# Nanobody recognition of the ribosomal processing protease Prp

The nanobody covers a surface of Prp, a cysteine protease from Bacillota, where a helical face lies beside a β-strand. The helices present nonpolar patches among polar and charged side chains, while the strand offers backbone groups for hydrogen bonding.

Target sequence: MIKVQIKRNNKYITQIKIKGHAQFGEYGKDLVCAGVSAVATGICNTLAKKGFLEEKKCAIILKNGNIMIDVYENDEVMQVILETLVISLESFTEDYHQYIKITYEEE

Starting nanobody: QVQLVESGGGLVQVGGSLRLSCVVSGSDSRLIAIGWYRQAPGKRREMVADIFLFDNTEYAGSVKGRFTISRDNAKKTSYLQMNNVKPEDTGVYYCRLLQPGAYWGQGTQVTVSS

This is the structural model for those sequences.
């Protein structure tokens, strides 16, 4: 099961964690894993290409099949990019809730 | 401490080939955005090539088709394969990694001679 944790502060996303990404061997899991991987990778590349890593506005950690995105300094464009990731992951839960779970935390 | 160490620089003849390596230490994360920049004497440091996740690559127009950036995630290493080198390719080549901020290596000299 892929586990997603989304932290917010007054509606702004402050952290996204995606776990369980490397534990795939079942047919249905492989489809969800590929989709999550493609979306998450595209978002991470976008954050990097837009300069948010270089400007120290966020950090991305990719370790052991897990993804963590931390927001250090908010930016309106960055929030749209992060919201796109969240919406994309939520779309998977509508049809694949046995393979992906999203939890929300307010700071 | 994140550290970048370039190697593989040296003297190469016009039209020849050379392979640069950049080893990253001190980071547990997979490398997201790593690239190569170069600086010729009296000129500004310029982008040569960048590589992102899923091998999404970008090249300066002056090296496209001649240089290839790649990486080995297990070794935390980026490579710049330089083919059909030209005198204009002479300079100090720097590896750059994006972690919050930019980290730079010390550079490796590439000299193209006729």

All structures here, and every gain, loss or lack of change in binding, are computed estimates rather than measurements. Numbering is sequential along each chain, not by an antibody scheme. Mutations are always in the nanobody, and Prp residues are marked as the target's. Each mutant is compared with the parent, the best design up to that point.

## p.Phe54Tyr and p.Gly101Asn

Phe54 in CDR2 rests on target Thr41, and Gly101 in CDR3 forms a backbone hydrogen bond with target Leu53. Computed binding falls sharply, and the parent stays. No reliable bound structure emerges, so the cause cannot be traced to either mutation.

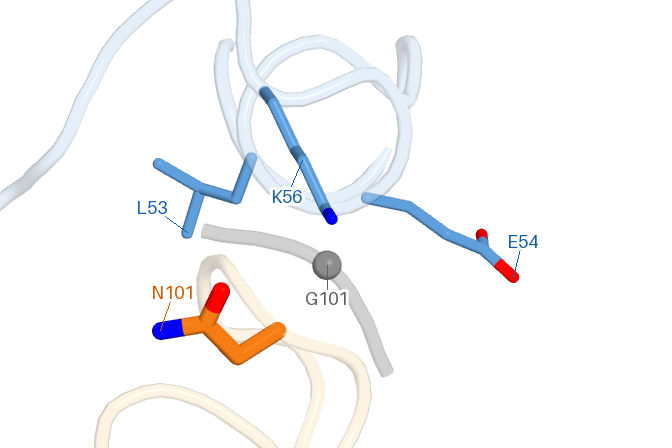
p.Gly101Asn beside target Leu53, Glu54 and Lys56, with the old side chain gray, the new one orange and target residues blue. Here and below, any dashes link polar atoms that lie close in one sampled model; the discussion ignores those that don't recur across predictions.

## p.Phe54Gly

This mutation removes the ring lying against target Thr41. It is predicted to be advantageous and is kept. Gly54 makes no lasting contact, so the gain may come from shedding awkward bulk or freeing the CDR2 backbone.

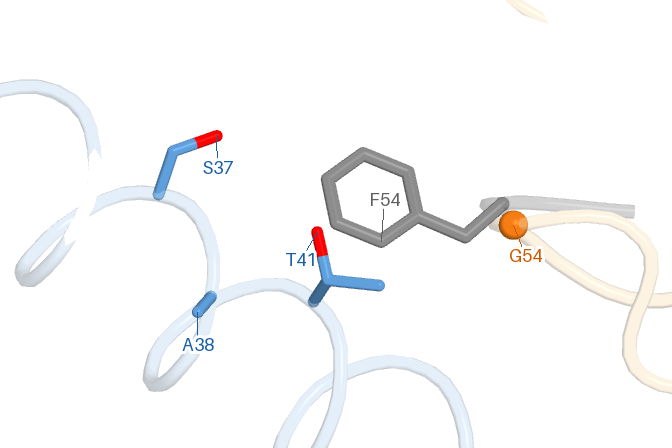
p.Phe54Gly near target Ser37, Ala38 and Thr41.

## p.Ile32Val and p.Pro100Glu

Ile32 in CDR1 sits against target Ile60 and Leu62, and Pro100 in CDR3 against target Ala59 and Tyr72. Computed binding goes up, and both mutations are carried forward. Val32 retains its partners, while Glu100 still touches target Ala59 and hydrogen-bonds to target Tyr72. Neighboring Gln99 gains a backbone bond to target Ile60 and contact with target Ile61. Removing proline may let CDR3 align with the strand, although neither mutation is tested alone.

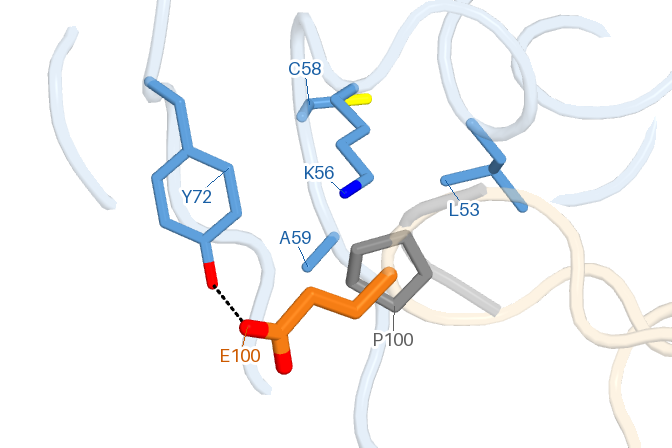
p.Pro100Glu with target Ala59 and Tyr72.

## p.Arg30Ile

Arg30 in CDR1 leans on target Leu62 and hydrogen-bonds to it, backbone to backbone. The mutation is predicted to be tolerated, with no clear change, and is not adopted. Isoleucine preserves both interactions, suggesting that the positive charge is dispensable.

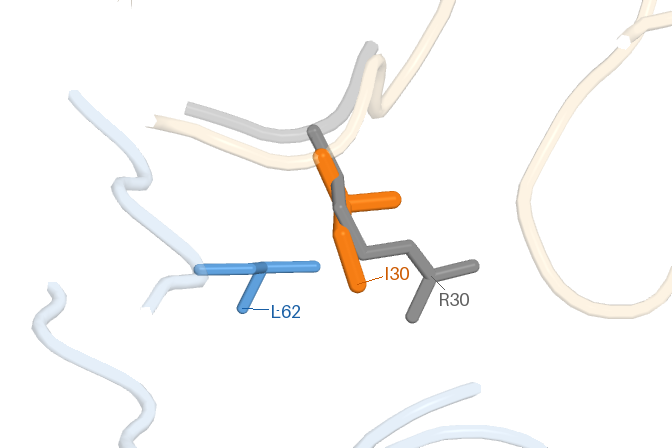
p.Arg30Ile beside target Leu62.

## p.Gln99Gly and p.Gly101Thr

Gln99 engages target Ile60 and Ile61, while Gly101 bonds to the backbone of target Leu53. The pair is predicted to be damaging and is dropped. Both backbone bonds disappear, and new contacts elsewhere apparently fail to compensate. Branched threonine may resist a loop shape that glycine allows.

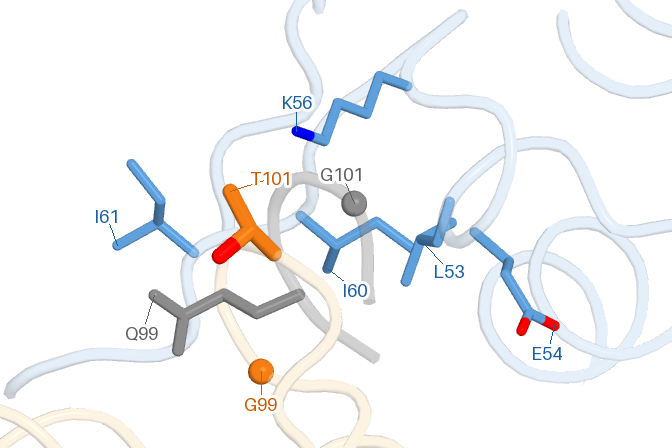
p.Gln99Gly and p.Gly101Thr near target Leu53, Ile60 and Ile61.

## p.Arg30Val, p.Leu53Val, p.Leu98Phe and p.Gly101Ile

Arg30 touches target Leu62, as does the nanobody's Leu53 in CDR2, which also meets target Thr41 and Asn45. Leu98 in CDR3 covers target Leu53 and Glu54, and Gly101 bonds to that leucine. Computed binding drops steeply, leaving the parent in place. Phe98 keeps its partners, but neither valine packs against target Leu62, and Ser29, Gln99 and position 101 lose hydrogen bonds. The damage is probably cumulative.

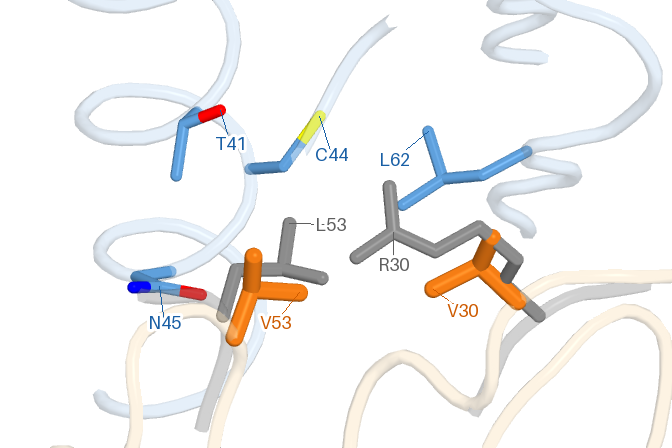
p.Leu53Val and p.Arg30Val with target Thr41, Asn45 and Leu62.

## p.Arg30Lys and p.Phe52Asp

Arg30 adjoins target Leu62, and Phe52 in CDR2 spreads over target Asn45, Ala48 and Lys49. This mutant is predicted to be severely damaging and is discarded. Its binding mode is unresolved. Aspartate is the likelier cause, since it puts a small, charged group where a ring covered the helix.

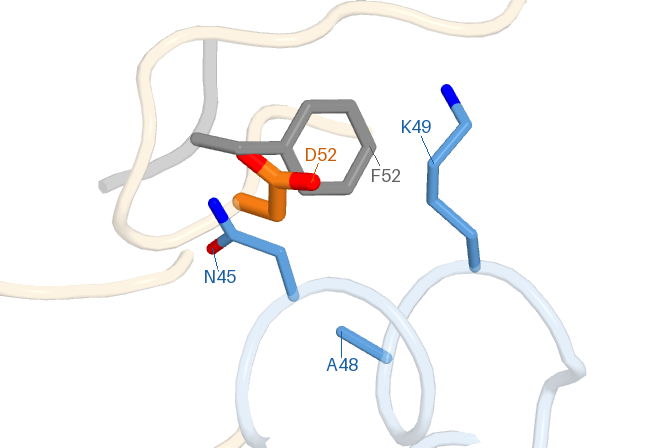
p.Phe52Asp at target Asn45, Ala48 and Lys49.

## p.Arg30Ile, p.Ile34Met, p.Gln99Gly and p.Ala102Pro

Arg30 and Gln99 lie along the target strand, Ile34 in CDR1 has no steady partner, and Ala102 in CDR3 grazes target Glu54. Computed binding rises, making this the new parent. Ile30 and Gly99 preserve the backbone bonds, and Met34 makes no lasting contact. Pro102 settles against target Glu54 and Lys56, and Glu100 gains a backbone bond to target Ile60 as Gly101 loses its own bond. Flexible glycine and rigid proline may together fit CDR3 to the strand, but their contributions cannot be separated.

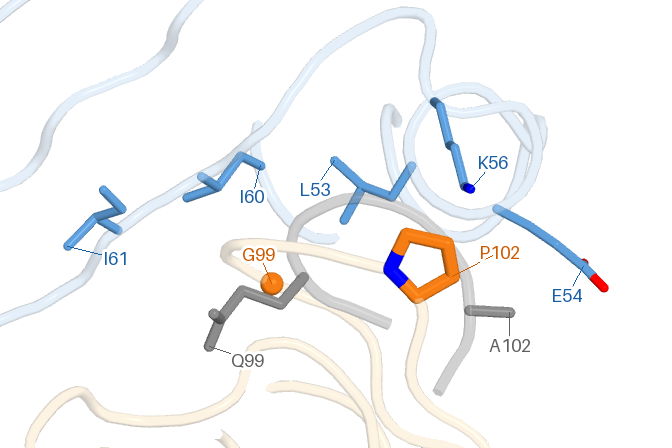
p.Gln99Gly and p.Ala102Pro with target Glu54, Lys56 and Ile60.

## p.Ala33Val and p.Asn56Ile

Ala33 in CDR1 has no regular target contact, whereas Asn56 in CDR2 hydrogen-bonds to target Lys49. Computed binding is essentially unchanged, so the parent stands. Val33 brushes target Ala48, and Ile56 skims target Asn45 and Lys49. The lost hydrogen bond seems to matter little, perhaps because water competes for it.

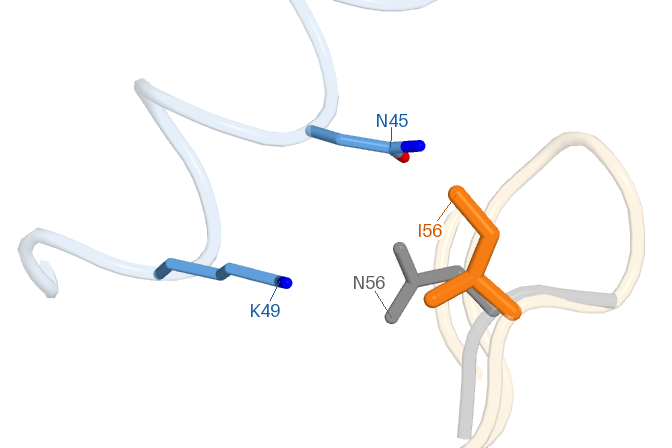
p.Asn56Ile near target Asn45 and Lys49.

## p.Gly99Val

Gly99 pairs with the backbone of target Ile60. Valine is predicted to be highly damaging and is rejected. Its own bond survives, but Glu100 loses its bond to target Ile60 and its contact with target Ile61. Since earlier parents accommodate glutamine here, branching next to the backbone may be what disturbs the loop.

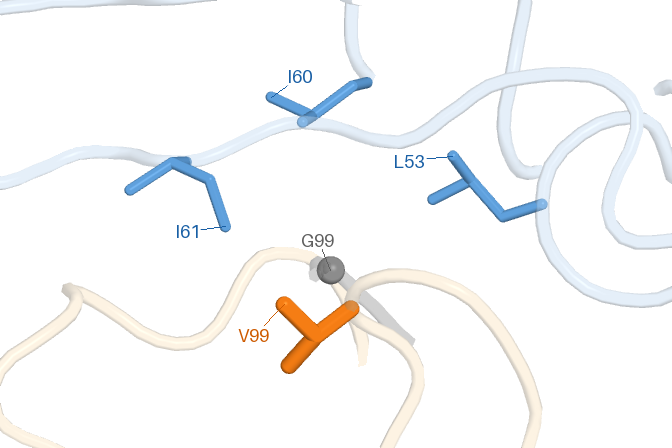
p.Gly99Val with target Leu53, Ile60 and Ile61.

## p.Ser29Ile, p.Ile30Asp, p.Val32Tyr and p.Leu98Trp

In CDR1, Ser29 grazes the strand, Ile30 holds target Leu62, and Val32 meets target Leu53 and Ile60. Leu98 covers target Leu53 and Glu54. A large fall in computed binding rules this mutant out. With no dependable complex to inspect, crowding of the nonpolar patch by the aromatic rings is only a conjecture.

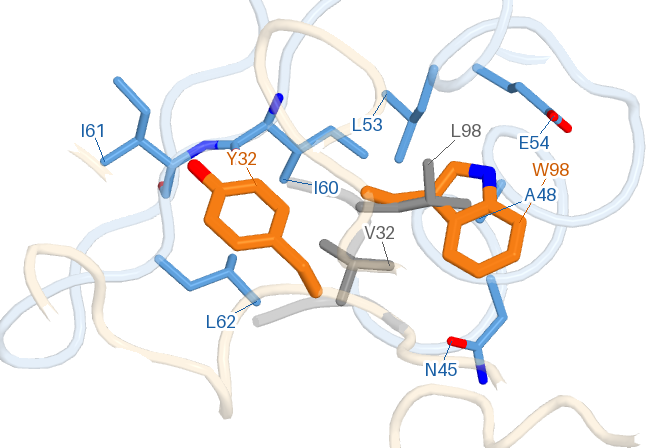
p.Val32Tyr and p.Leu98Trp, overlaid on the parent's pose, near target Leu53, Glu54 and Ile60.

## p.Phe52Trp and p.Leu98Arg

Phe52 lies on target Ala48 and Lys49, and Leu98 on target Leu53 and Glu54. Together the mutations are predicted to be strongly damaging, and neither is kept. Trp52 retains its contacts, but Asn56 and Glu58 let go of target Lys49. Arg98 loses contact with target Glu54 despite their opposite charges. Either larger side chain could be upsetting the fit.

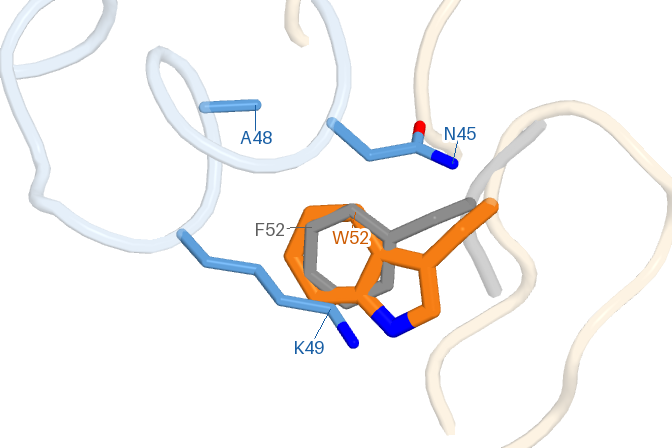
p.Phe52Trp at target Asn45, Ala48 and Lys49.

## p.Leu31Pro and p.Asn56Ile

Leu31 in CDR1 has no stable contact, and Asn56 bonds to target Lys49. The combination is predicted to be advantageous and becomes the parent. Pro31 gains no partner, Ile56 only brushes the helix, and Asp28 loses its salt bridge to target Lys63. These contacts do not explain the gain. Proline may stiffen CDR1 in a useful shape, but it is not tested alone.

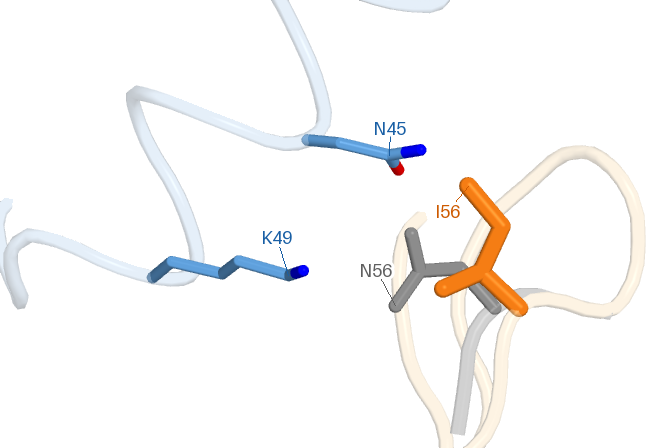
p.Asn56Ile beside target Asn45 and Lys49.

## p.Phe52Thr

The Phe52 ring spans target Asn45, Ala48 and Lys49. With threonine, computed binding goes down, so phenylalanine stays. Only the contact with target Asn45 remains, suggesting that the ring's broad coverage is valuable.

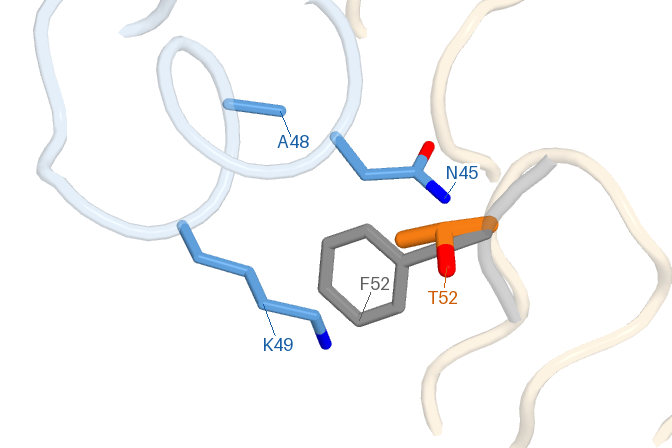
p.Phe52Thr at target Asn45, Ala48 and Lys49.

## p.Ser29Gly, p.Leu53Val, p.Ile56Leu and p.Arg96Lys

Ser29 bonds to the backbone of target Leu62, and the nanobody's Leu53 packs among target Phe24, Thr41 and Leu62. Ile56 skims target Asn45 and Lys49, while Arg96 in CDR3 grazes target Glu54. The set is predicted to be damaging and is not retained. Leu56 changes little, and salt bridges form from Lys96 to target Glu54 and from Asp28 to target Lys63. These seem outweighed as Gly29 loses the hydrogen bond and Val53 falls short of target Phe24 and Leu62.

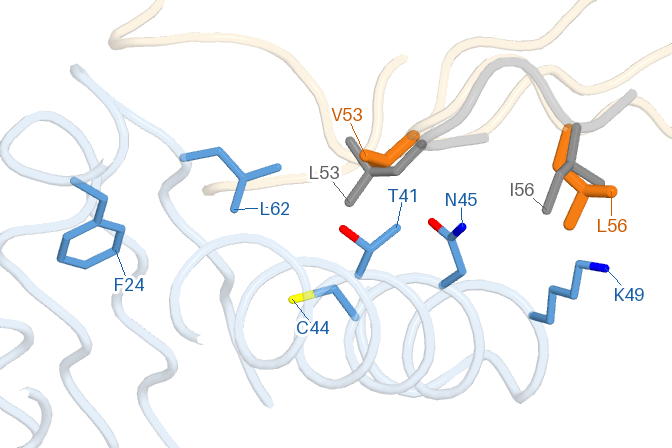
p.Leu53Val and p.Ile56Leu with target Phe24, Thr41, Lys49 and Leu62.

## p.Ile30Arg, p.Ile56Asn, p.Gly99Gln and p.Pro102Ala

These mutations restore starting residues. Ile30 and Gly99 bond to the target strand, Ile56 brushes the helix, and Pro102 rests on target Glu54 and Lys56. Computed binding declines, and the parent is retained. Arg30 reaches target Phe24, Asn56 regains target Lys49, and Gln99 keeps its backbone bond. However, Ala102 barely meets the target, Leu98 leaves target Leu53, and Glu100 loses its backbone bond, pointing to a poorer CDR3 fit.

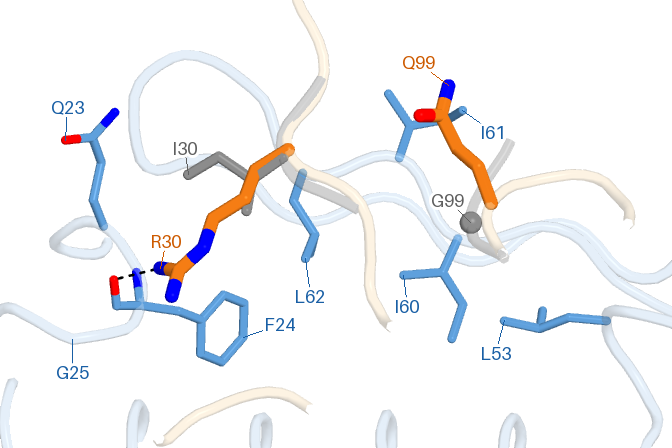
p.Gly99Gln and p.Ile30Arg with target Phe24, Ile60 and Leu62.

## What Prp asks of a binder

The best design is the parent established by p.Leu31Pro and p.Asn56Ile. It also carries p.Arg30Ile, p.Ile32Val, p.Ile34Met, p.Phe54Gly, p.Gln99Gly, p.Pro100Glu and p.Ala102Pro. Its interface is modelled confidently, and its predicted binding is far better than that of the starting nanobody.

Final nanobody: QVQLVESGGGLVQVGGSLRLSCVVSGSDSIPVAMGWYRQAPGKRREMVADIFLGDITEYAGSVKGRFTISRDNAKKTSYLQMNNVKPEDTGVYYCRLLGEGPYWGQGTQVTVSS

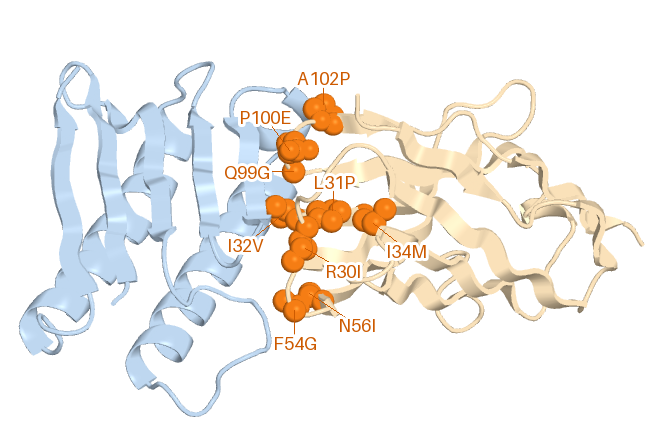
The final complex, with the target pale blue, the nanobody pale orange and side chains that differ from the start as orange spheres.

The predictions favor hydrogen bonds to the target's strand backbone, from Ser29 and Ile30 to target Leu62 and from Gly99 and Glu100 to target Ile60. Nonpolar side chains of well-matched size surround these bonds. Phe52 covers the helix, the nanobody's Leu53 reaches target Phe24 and Leu62, Val32 and Leu98 meet target Leu53, and Pro102 rests on target Glu54 and Lys56. Glu58 supplies a salt bridge to target Lys49, although added salt bridges do not ensure a predicted gain.

The predictions prefer glycine to phenylalanine at nanobody position 54, and disfavor valine at 99 and threonine at 52. Evidence from combined mutations also cautions against shortening the side chain at 53, enlarging those at 32, 52 or 98, or replacing Gly101.